# Side-chain swaps in a nanobody against Holo from Streptomyces

Target, Holo from an unclassified Streptomyces: MSRPVTQVKEWILRRHPDRSDIPADLDLIENRLIDSLAFAEFLFLLEELSGRSIDRDNLQVDDFRTLTSIEEKFLGVVAR

Starting nanobody, numbered sequentially like the target: QVQLVESGGGLVQAGGSLRLSCVVSGSSFRVLFAGWYRQAPGKQRELVAAILGDIQADYVDSVKGRFTISKDNAKKTVYLQMNSLKPEDTADYFCNLLIFVRGVEQVWGQGTQVTVSS

Backbone model:
């Protein structure tokens, strides 16, 4: 049973067979691990994993740059 | 409600150029993603060009070097410049946004037809 962020990492790695791992703070966009062609599918994945529609009031491209920020903004179901 | 209106399609000879425009209107507008899709008769809609925020534009291989996506935030307009057009580019072209409404929602226009004659 993997955490949602591990499932995000695996989704990205399947598209990049030359890479064996993704450090939690690696910039996914600058390193072309997520590009604009893949972005809509990626965002759909995040909605599925979070179990809710993403709150867009504070949404920025920077929220998607690292696995750490993705987990904190979209996949951390407990903020207590 | 956000609405998208595409324009700029038409009939053009192979080797020609067209510039598609997608004008965005509505009561709320926060755009994370803009893309151009196309759909030929009997085929699935396919993404051909996309821009993420103000940062990164990407293209599928079949149009790379020929098509350019851009946007003008002041005019709320997304463009697709299509050069060196081929008969295989014949399709309905659709602008798509991922925007804030309630969760992640795609907004589509009604399309603009591009026909490239040989």
């Amino acid at each position: 049973m993997s955490r949602p962020v591990t499932q995000v990492k695996e989704w990205i790695l399947r598209r990049h067979p030359d890479r064996s791992d993704i450090p939690a703070d690696l910039d996914l966009i600058e390193n072309r691990l997520i590009d604009s062609l893949a972005f809509a599918e990626f965002l759909f994945l995040l909605e599925e994993l979070s179990g809710r529609s993403i709150d867009r009031d504070n949404l920025q491209v920077d929220d998607f740059r690292t696995l750490t920020s993705i987990e904190e903004k979209f996949l951390g179901v407990v903020a207590r | 409600q956000v609405q998208l209106v595409e324009s700029g399609g038409g009939l053009v000879q192979a080797g020609g150029s067209l510039r598609l425009s997608c004008v965005v209107s509505g009561s709320s507008f926060r755009v994370l993603f803009a893309g151009w899709y196309r759909q030929a008769p009997g085929k699935q809609r396919e993404l051909v060009a996309a821009i993420l925020g103000d940062i990164q534009a990407d293209y599928v291989d079949s149009v790379k070097g020929r098509f350019t996506i851009s946007k003008d935030n002041a005019k709320k307009t997304v463009y697709l410049q299509m050069n060196s057009l081929k008969p295989e580019d014949t399709a309905d072209y659709f602008c798509n946004l991922l925007i804030f409404v309630r969760g992640v929602e795609q907004v589509w226009g009604q399309g603009t037809q591009v026909t490239v004659s040989s």

All structures and effects on binding were computed, and none was measured in the laboratory.

## Design 1: L98I + F100V

Both swaps fell in CDR3 of the starting nanobody, which could not be placed reliably on the target. Together they were predicted to boost binding greatly, and this design became the parent sequence. Ile98 rested against target Ala40 and Leu43, and Val100 against target Asp57 and Leu59. Compact, branched side chains probably suited this largely hydrophobic patch, although neither swap was tested alone.

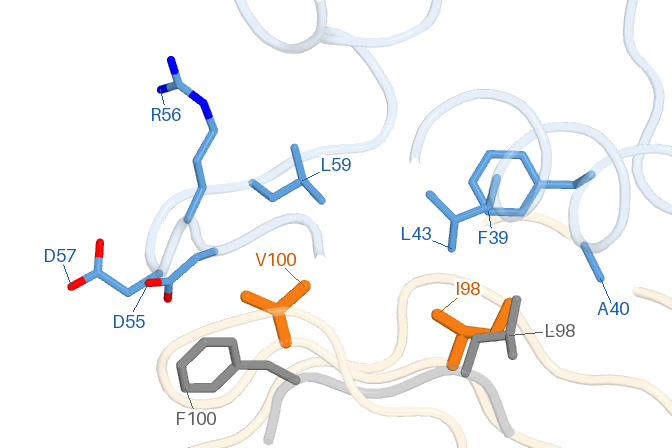
L98I + F100V near target Ala40, Leu43, Asp57 and Leu59, with old side chains gray, new ones orange and target residues blue. Dashes in these pictures mark polar contacts in a single prediction; the text follows the consensus of the predictions, so the two can differ.

## Design 2: A50F + G53Y + I98T + V104S

In CDR2, Ala50 made a backbone hydrogen bond to target Ser36, and Gly53 grazed target Val61. In CDR3, Ile98 contacted target Ala40 and Leu43, and Val104 target Ile54. Predicted affinity decreased sharply, and no reliable complex emerged. The aromatic rings may have crowded CDR2, while the hydroxyl groups made CDR3 less hydrophobic.

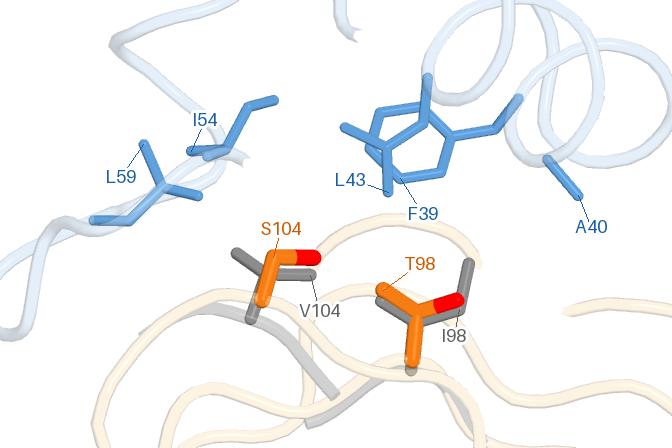
I98T + V104S overlaid on the parent pose, near target Ala40, Leu43 and Ile54.

## Design 3: Q56R

Gln56 in CDR2 lightly touched target Ile29, Ile34, Asp35 and Ser36. Arginine here was predicted to weaken binding. It formed hydrogen bonds with the target's Ile29 backbone and Ser36, but also lay against target Arg32. Repulsion between the positive charges may have outweighed those bonds.

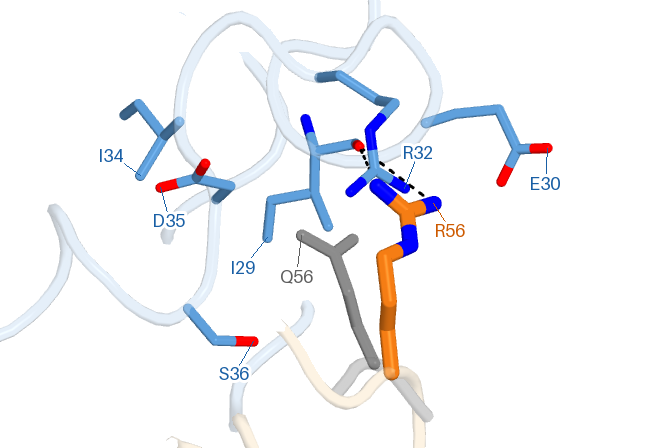
Q56R beside target Ile29, Arg32 and Ser36.

## Design 4: R30N + V100F + R102S + V104L

Arg30 in CDR1 and Arg102 in CDR3 hydrogen-bonded to the target backbone at Leu59 and Asp57, respectively. Val100 contacted those same residues, and Val104 met target Ile54. The combination was predicted to be very damaging. Phe100 lay against target Ile54, Arg56 and Leu59, and Leu104 reached target Leu43, but Asn30 and Ser102 held no stable contacts. The lost bonds or the restored bulk at position 100 could have been responsible.

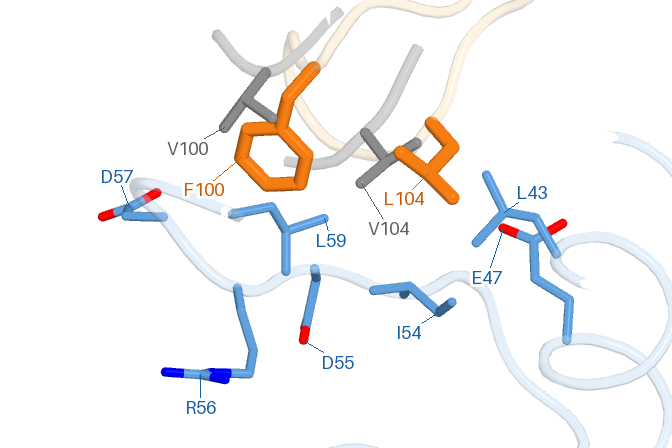
V100F + V104L near target Leu43, Ile54, Arg56 and Leu59.

## Design 5: A50V + Q56F + Y59H + G103V

Ala50 sat against target Ser36. The other contacts were faint: Gln56 with target Ile29 and Ile34 to Ser36, Tyr59 with target Leu37, and Gly103 with target Ile54 to Arg56. These swaps were predicted to impair binding severely and left the placement uncertain. As in design 2, enlarging Ala50 may have disturbed its backbone hydrogen bond.

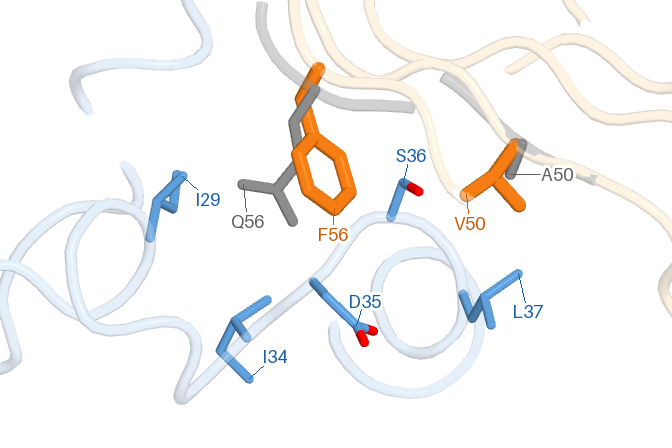
A50V + Q56F overlaid on the parent pose, near target Ile29, Asp35 and Ser36.

## Design 6: R30T + I55Y

Arg30 bonded to the backbone of target Leu59, while Ile55 in CDR2 skimmed target Ile29, Val61 and Arg65. A large decrease in predicted affinity followed. Tyr55 settled against target Ile29, but Thr30 found no lasting partner. Binder Ala50 and Asp58 also lost their backbone hydrogen bonds to target Ser36, suggesting that CDR2 had shifted.

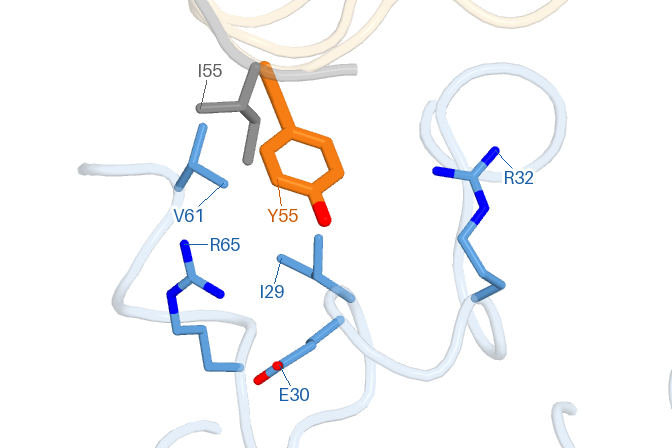
I55Y near target Ile29, Val61 and Arg65.

## Design 7: L32Y + V100E

Leu32 in CDR1 nestled among target Phe39, Gln60, Val61 and Phe64, and Val100 contacted target Asp57 and Leu59. The pair was predicted to diminish binding greatly, with no dependable model of the complex. Tyrosine may have fitted poorly in the mostly nonpolar hollow, and glutamate would have brought negative charge near target Asp57.

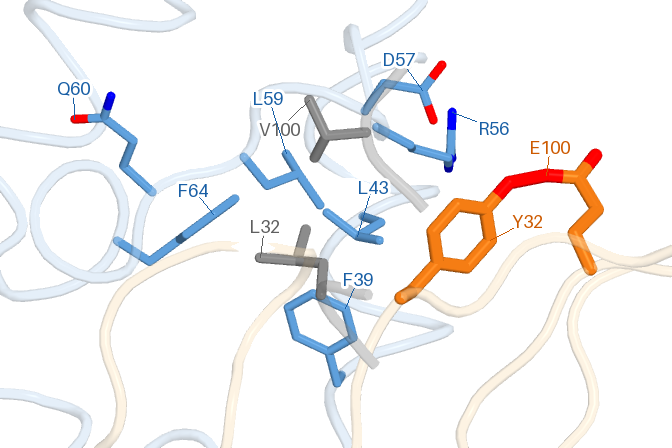
L32Y + V100E near target Phe39, Asp57, Leu59 and Phe64.

## Design 8: I51Q + Y59G + G103P + V104N

Ile51 brushed target Ser36, Tyr59 target Leu37, and Gly103 target Ile54 to Arg56, while Val104 pressed against target Ile54. Predicted affinity decreased steeply, and the nanobody's position became uncertain. Proline may have constrained CDR3, and asparagine was probably a poor partner for isoleucine, but the effects could not be separated.

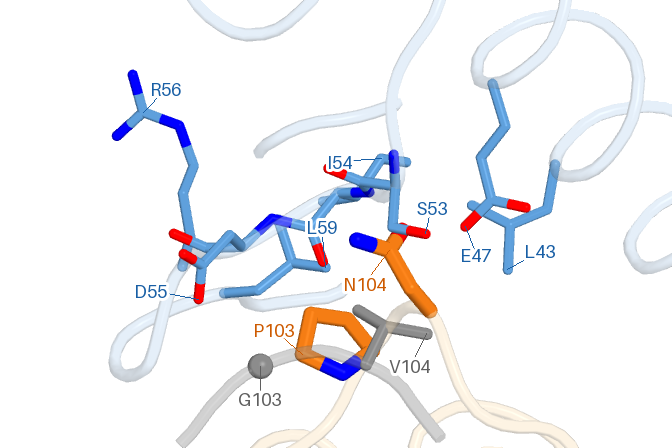
G103P + V104N overlaid on the parent pose, near target Ile54, Asp55 and Arg56.

## Design 9: L32F

This swap replaced the leucine lying among target Phe39, Gln60, Val61 and Phe64. It was predicted to impair binding. Phe32 kept those neighbours and added target Leu59, yet binder Leu52 lost target Ile29, and binder Arg102 lost its backbone bond to target Asp57. The larger ring apparently gained local contact at the expense of the other loops.

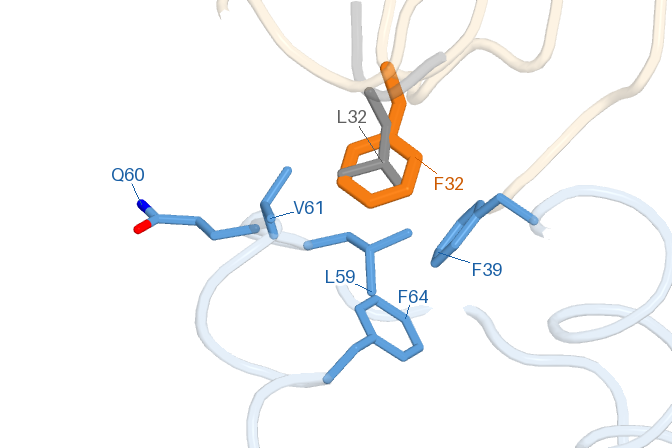
L32F among target Phe39, Leu59, Gln60, Val61 and Phe64.

## Design 10: L52Y + Y59N + I98Y + G103L

Leu52 in CDR2 contacted target Ile29, Ser36, Phe39 and Val61, and Ile98 covered target Ala40 and Leu43. Tyr59 only grazed target Leu37, as Gly103 did target Ile54 to Arg56. The set was predicted to weaken binding drastically and yielded no trustworthy complex. Tyrosines may have been too bulky for the close-fitting sites at 52 and 98.

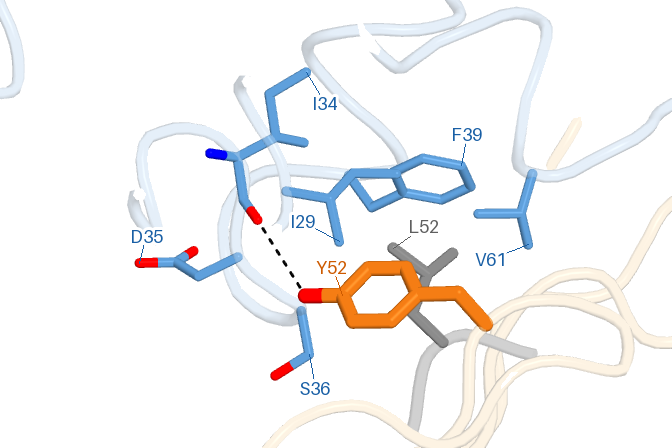
L52Y near target Ile29, Ser36, Phe39 and Val61.

## Design 11: L32Y + A57Q

Leu32 occupied the hollow by target Phe39 and Phe64, while Ala57 in CDR2 scarcely reached target Ser36. Together the swaps were predicted to be highly damaging, and the binding mode was unresolved. Alongside designs 7 and 9, this suggested that position 32 accommodated aromatic rings poorly, though A57Q may have contributed.

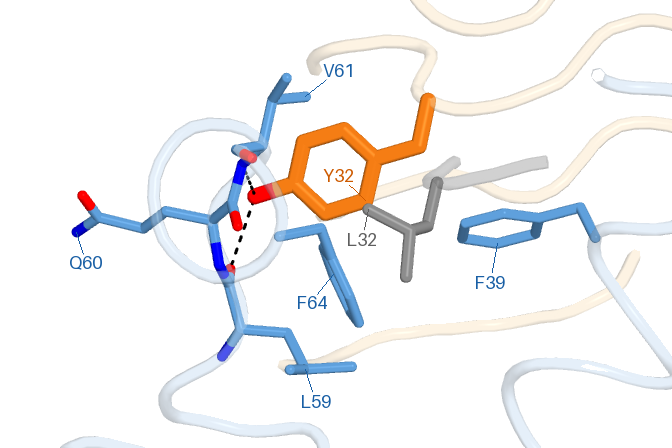
L32Y among target Phe39, Gln60, Val61 and Phe64.

## Design 12: Y59S

Tyr59 in CDR2 made only slight contact with target Leu37. Serine was predicted to improve binding, and this design became the parent sequence.

Ser59 itself remained marginal. Elsewhere, binder Val60 gained contact with target Leu37, binder Phe33 met target Ala40, and binder Gln56 bonded to the backbone of target Ser36. Binder Asp58 lost its own bond to that backbone, and binder Leu32 left target Phe64. Removing the ring may have let neighbouring residues settle more favorably.

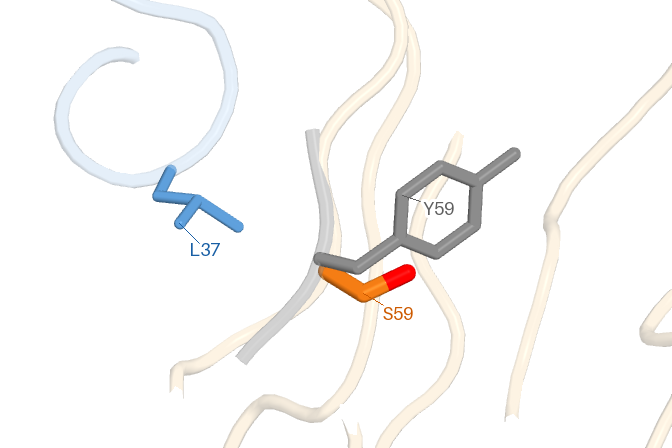
Y59S beside target Leu37.

## Design 13: Q56R + V104L

Gln56 now lay against target Asp35 and bonded to the backbone of target Ser36. Val104 contacted target Ile54 and shared a backbone hydrogen bond with it. Predicted affinity decreased substantially. Leu104 kept those interactions and added target Leu43 and Leu59. Binder Arg56, however, again met target Arg32, which lost its salt bridge to binder Asp58. That disruption was a plausible cause.

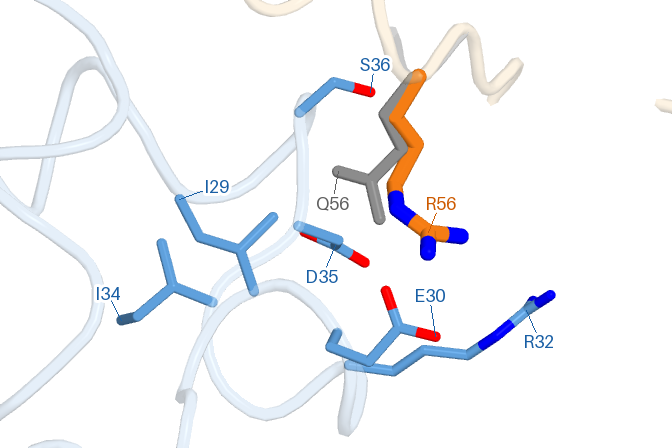
Q56R near target Arg32, Asp35 and Ser36.

## Design 14: R30S + Q56R

Arg30 bonded to the backbone of target Asp57 and Leu59, and Gln56 engaged target Asp35 and Ser36. The swaps were predicted to diminish binding. Ser30 only just reached target Leu59, while binder Arg56 bonded to the backbone of target Ile29 but remained against target Arg32. Lost hydrogen bonds and charge repulsion may both have mattered.

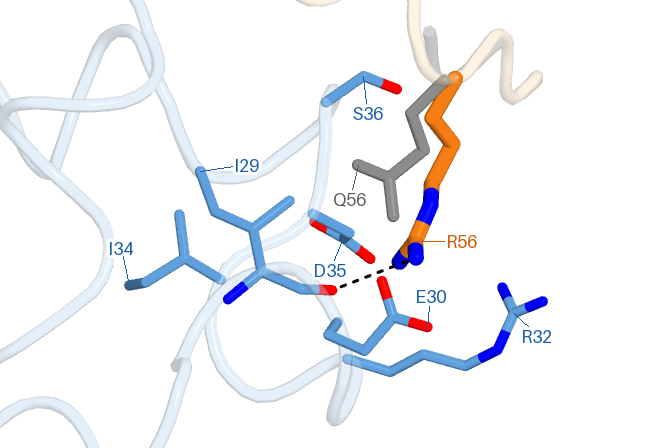
Q56R near target Ile29, Glu30 and Arg32.

## Design 15: A50L + D58E

Both residues hydrogen-bonded to target Ser36. Asp58 also formed a salt bridge with target Arg32 and contacted target Leu37, despite the nearby negative charge of target Asp35. Lengthening the two side chains was predicted to impair binding severely, and no pose could be trusted. Glutamate preserved the charge, so the difficulty was probably one of space and geometry.

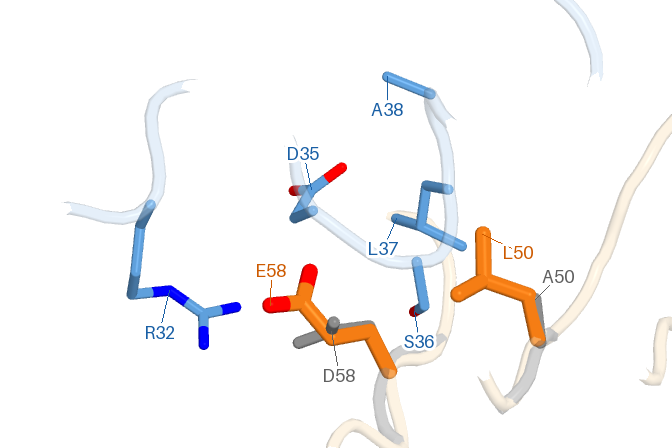
A50L + D58E overlaid on the parent pose, near target Arg32, Asp35, Ser36 and Leu37.

## Design 16: V104L

Val104 met target Ile54 through both its side chain and its backbone. Leucine alone was predicted to be tolerated, with essentially no change, and the parent sequence was retained. Leu104 kept the backbone bond and extended to target Leu43 and Leu59, but the added contacts brought no evident benefit. This implicated Q56R in the predicted loss in design 13.

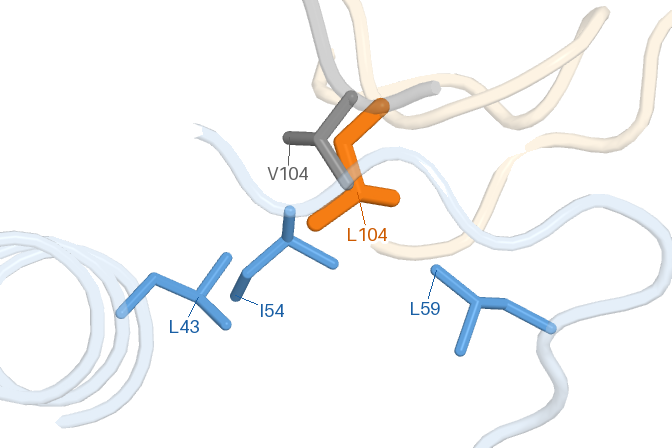
V104L among target Leu43, Ile54 and Leu59.

## Design 17: R102G + V104L

Arg102 shared a backbone hydrogen bond with target Asp57, as Val104 did with target Ile54. Predicted affinity stayed about the same, and neither swap was carried forward. Leu104 behaved as before, while Gly102 lost the bond and merely skirted target Asp55 to Asp57. Arginine at 102 therefore seemed dispensable, at least alongside Leu104.

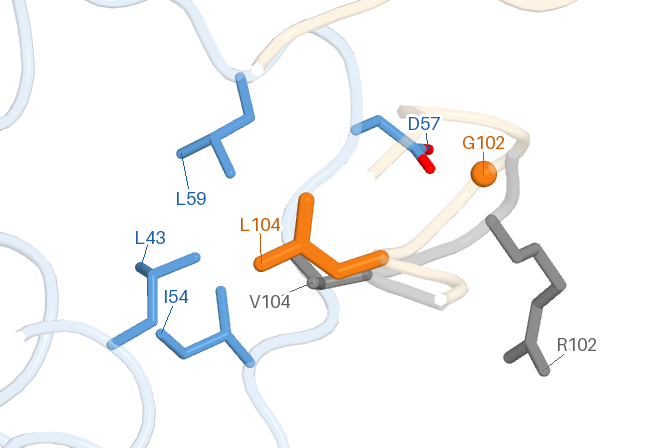
R102G + V104L near target Leu43, Ile54, Asp57 and Leu59.

## Design 18: L32I + L52R + G53V + R102Y

Leu32 and Leu52 both contacted target Phe39 and Val61. Gly53 grazed target Val61, and Arg102 bonded to the backbone of target Asp57. The combination was predicted to weaken binding greatly and gave no credible complex. Placing a charge at position 52, among hydrophobic residues, was a likely liability, although it was not tested alone.

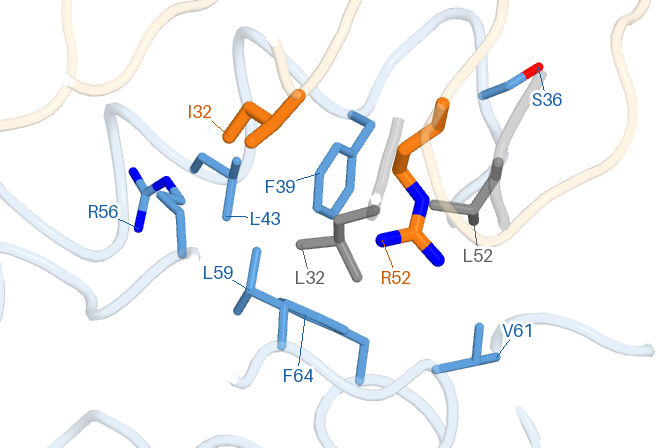
L32I + L52R near target Ser36, Phe39, Val61 and Phe64.

## Design 19: F33H + I55D + Q56R + V104L

Phe33 in CDR1 lay against target Phe39 and Ala40, and Ile55 skimmed target Ile29, Val61 and Arg65. Gln56 engaged target Asp35 and Ser36, and Val104 target Ile54. These swaps were predicted to strengthen binding, and all were kept.

His33 retained target Phe39 and added a hydrogen bond to the backbone of target Ser36. Leu104 again reached target Leu43 and Leu59, while Asp55 had no persistent target contact. Binder Arg56 now lay against target Ile29 and formed a salt bridge with target Glu30, away from target Arg32 though near target Arg65. Since design 13 also contained Q56R + V104L, the difference came from F33H, I55D or both, perhaps by redirecting the arginine.

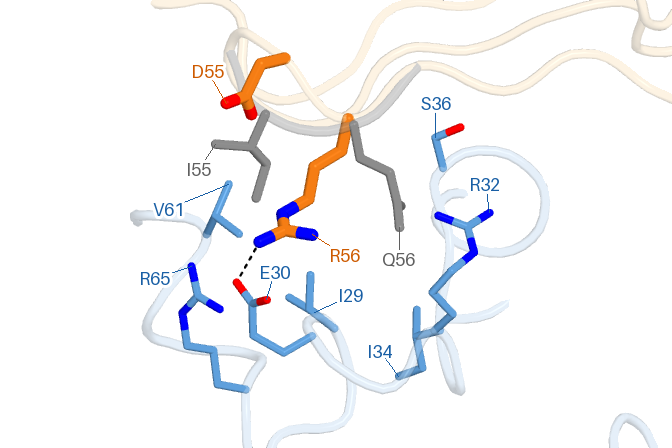
I55D + Q56R near target Ile29, Glu30, Arg32 and Arg65.

## The resulting nanobody

Design 19 was the best overall, with a confidently modelled interface and far higher predicted affinity than the start. It carried F33H + I55D + Q56R + Y59S + L98I + F100V + V104L.

Final sequence: QVQLVESGGGLVQAGGSLRLSCVVSGSSFRVLHAGWYRQAPGKQRELVAAILGDDRADSVDSVKGRFTISKDNAKKTVYLQMNSLKPEDTADYFCNLIIVVRGLEQVWGQGTQVTVSS

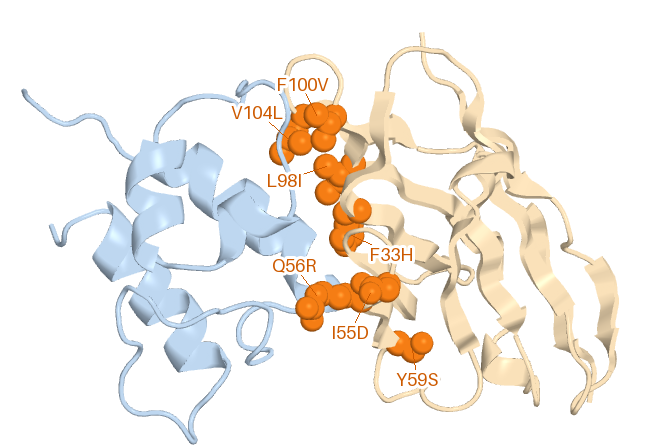
The final complex, with the target pale blue, the binder pale orange and side chains differing from the start as orange spheres.

## What the predictions favored

The predictions favored aliphatic side chains on the target's hydrophobic surface. Binder Leu32 and Leu52 covered target Phe39 and Val61, while binder Ile98, Val100 and either valine or leucine at 104 covered the patch formed by target Ala40, Leu43, Ile54 and Leu59.

Around target Ser36 and Leu37, they favored a small Ala50, a short acidic Asp58 paired with target Arg32, and serine over tyrosine at binder position 59. The best design also had hydrogen bonds from binder His33 and Arg30 to the target backbone. Arginine at binder position 56 was predicted to be advantageous only in the company of His33 and Asp55, where it reached target Glu30.

The features to avoid were an aromatic ring at binder position 32 and a positive charge against target Arg32. Designs that enlarged Ala50, shortened Arg30, or put aromatic or polar groups at binder positions 52, 98 or 100 also had lower predicted affinity, although those swaps were only seen in combinations.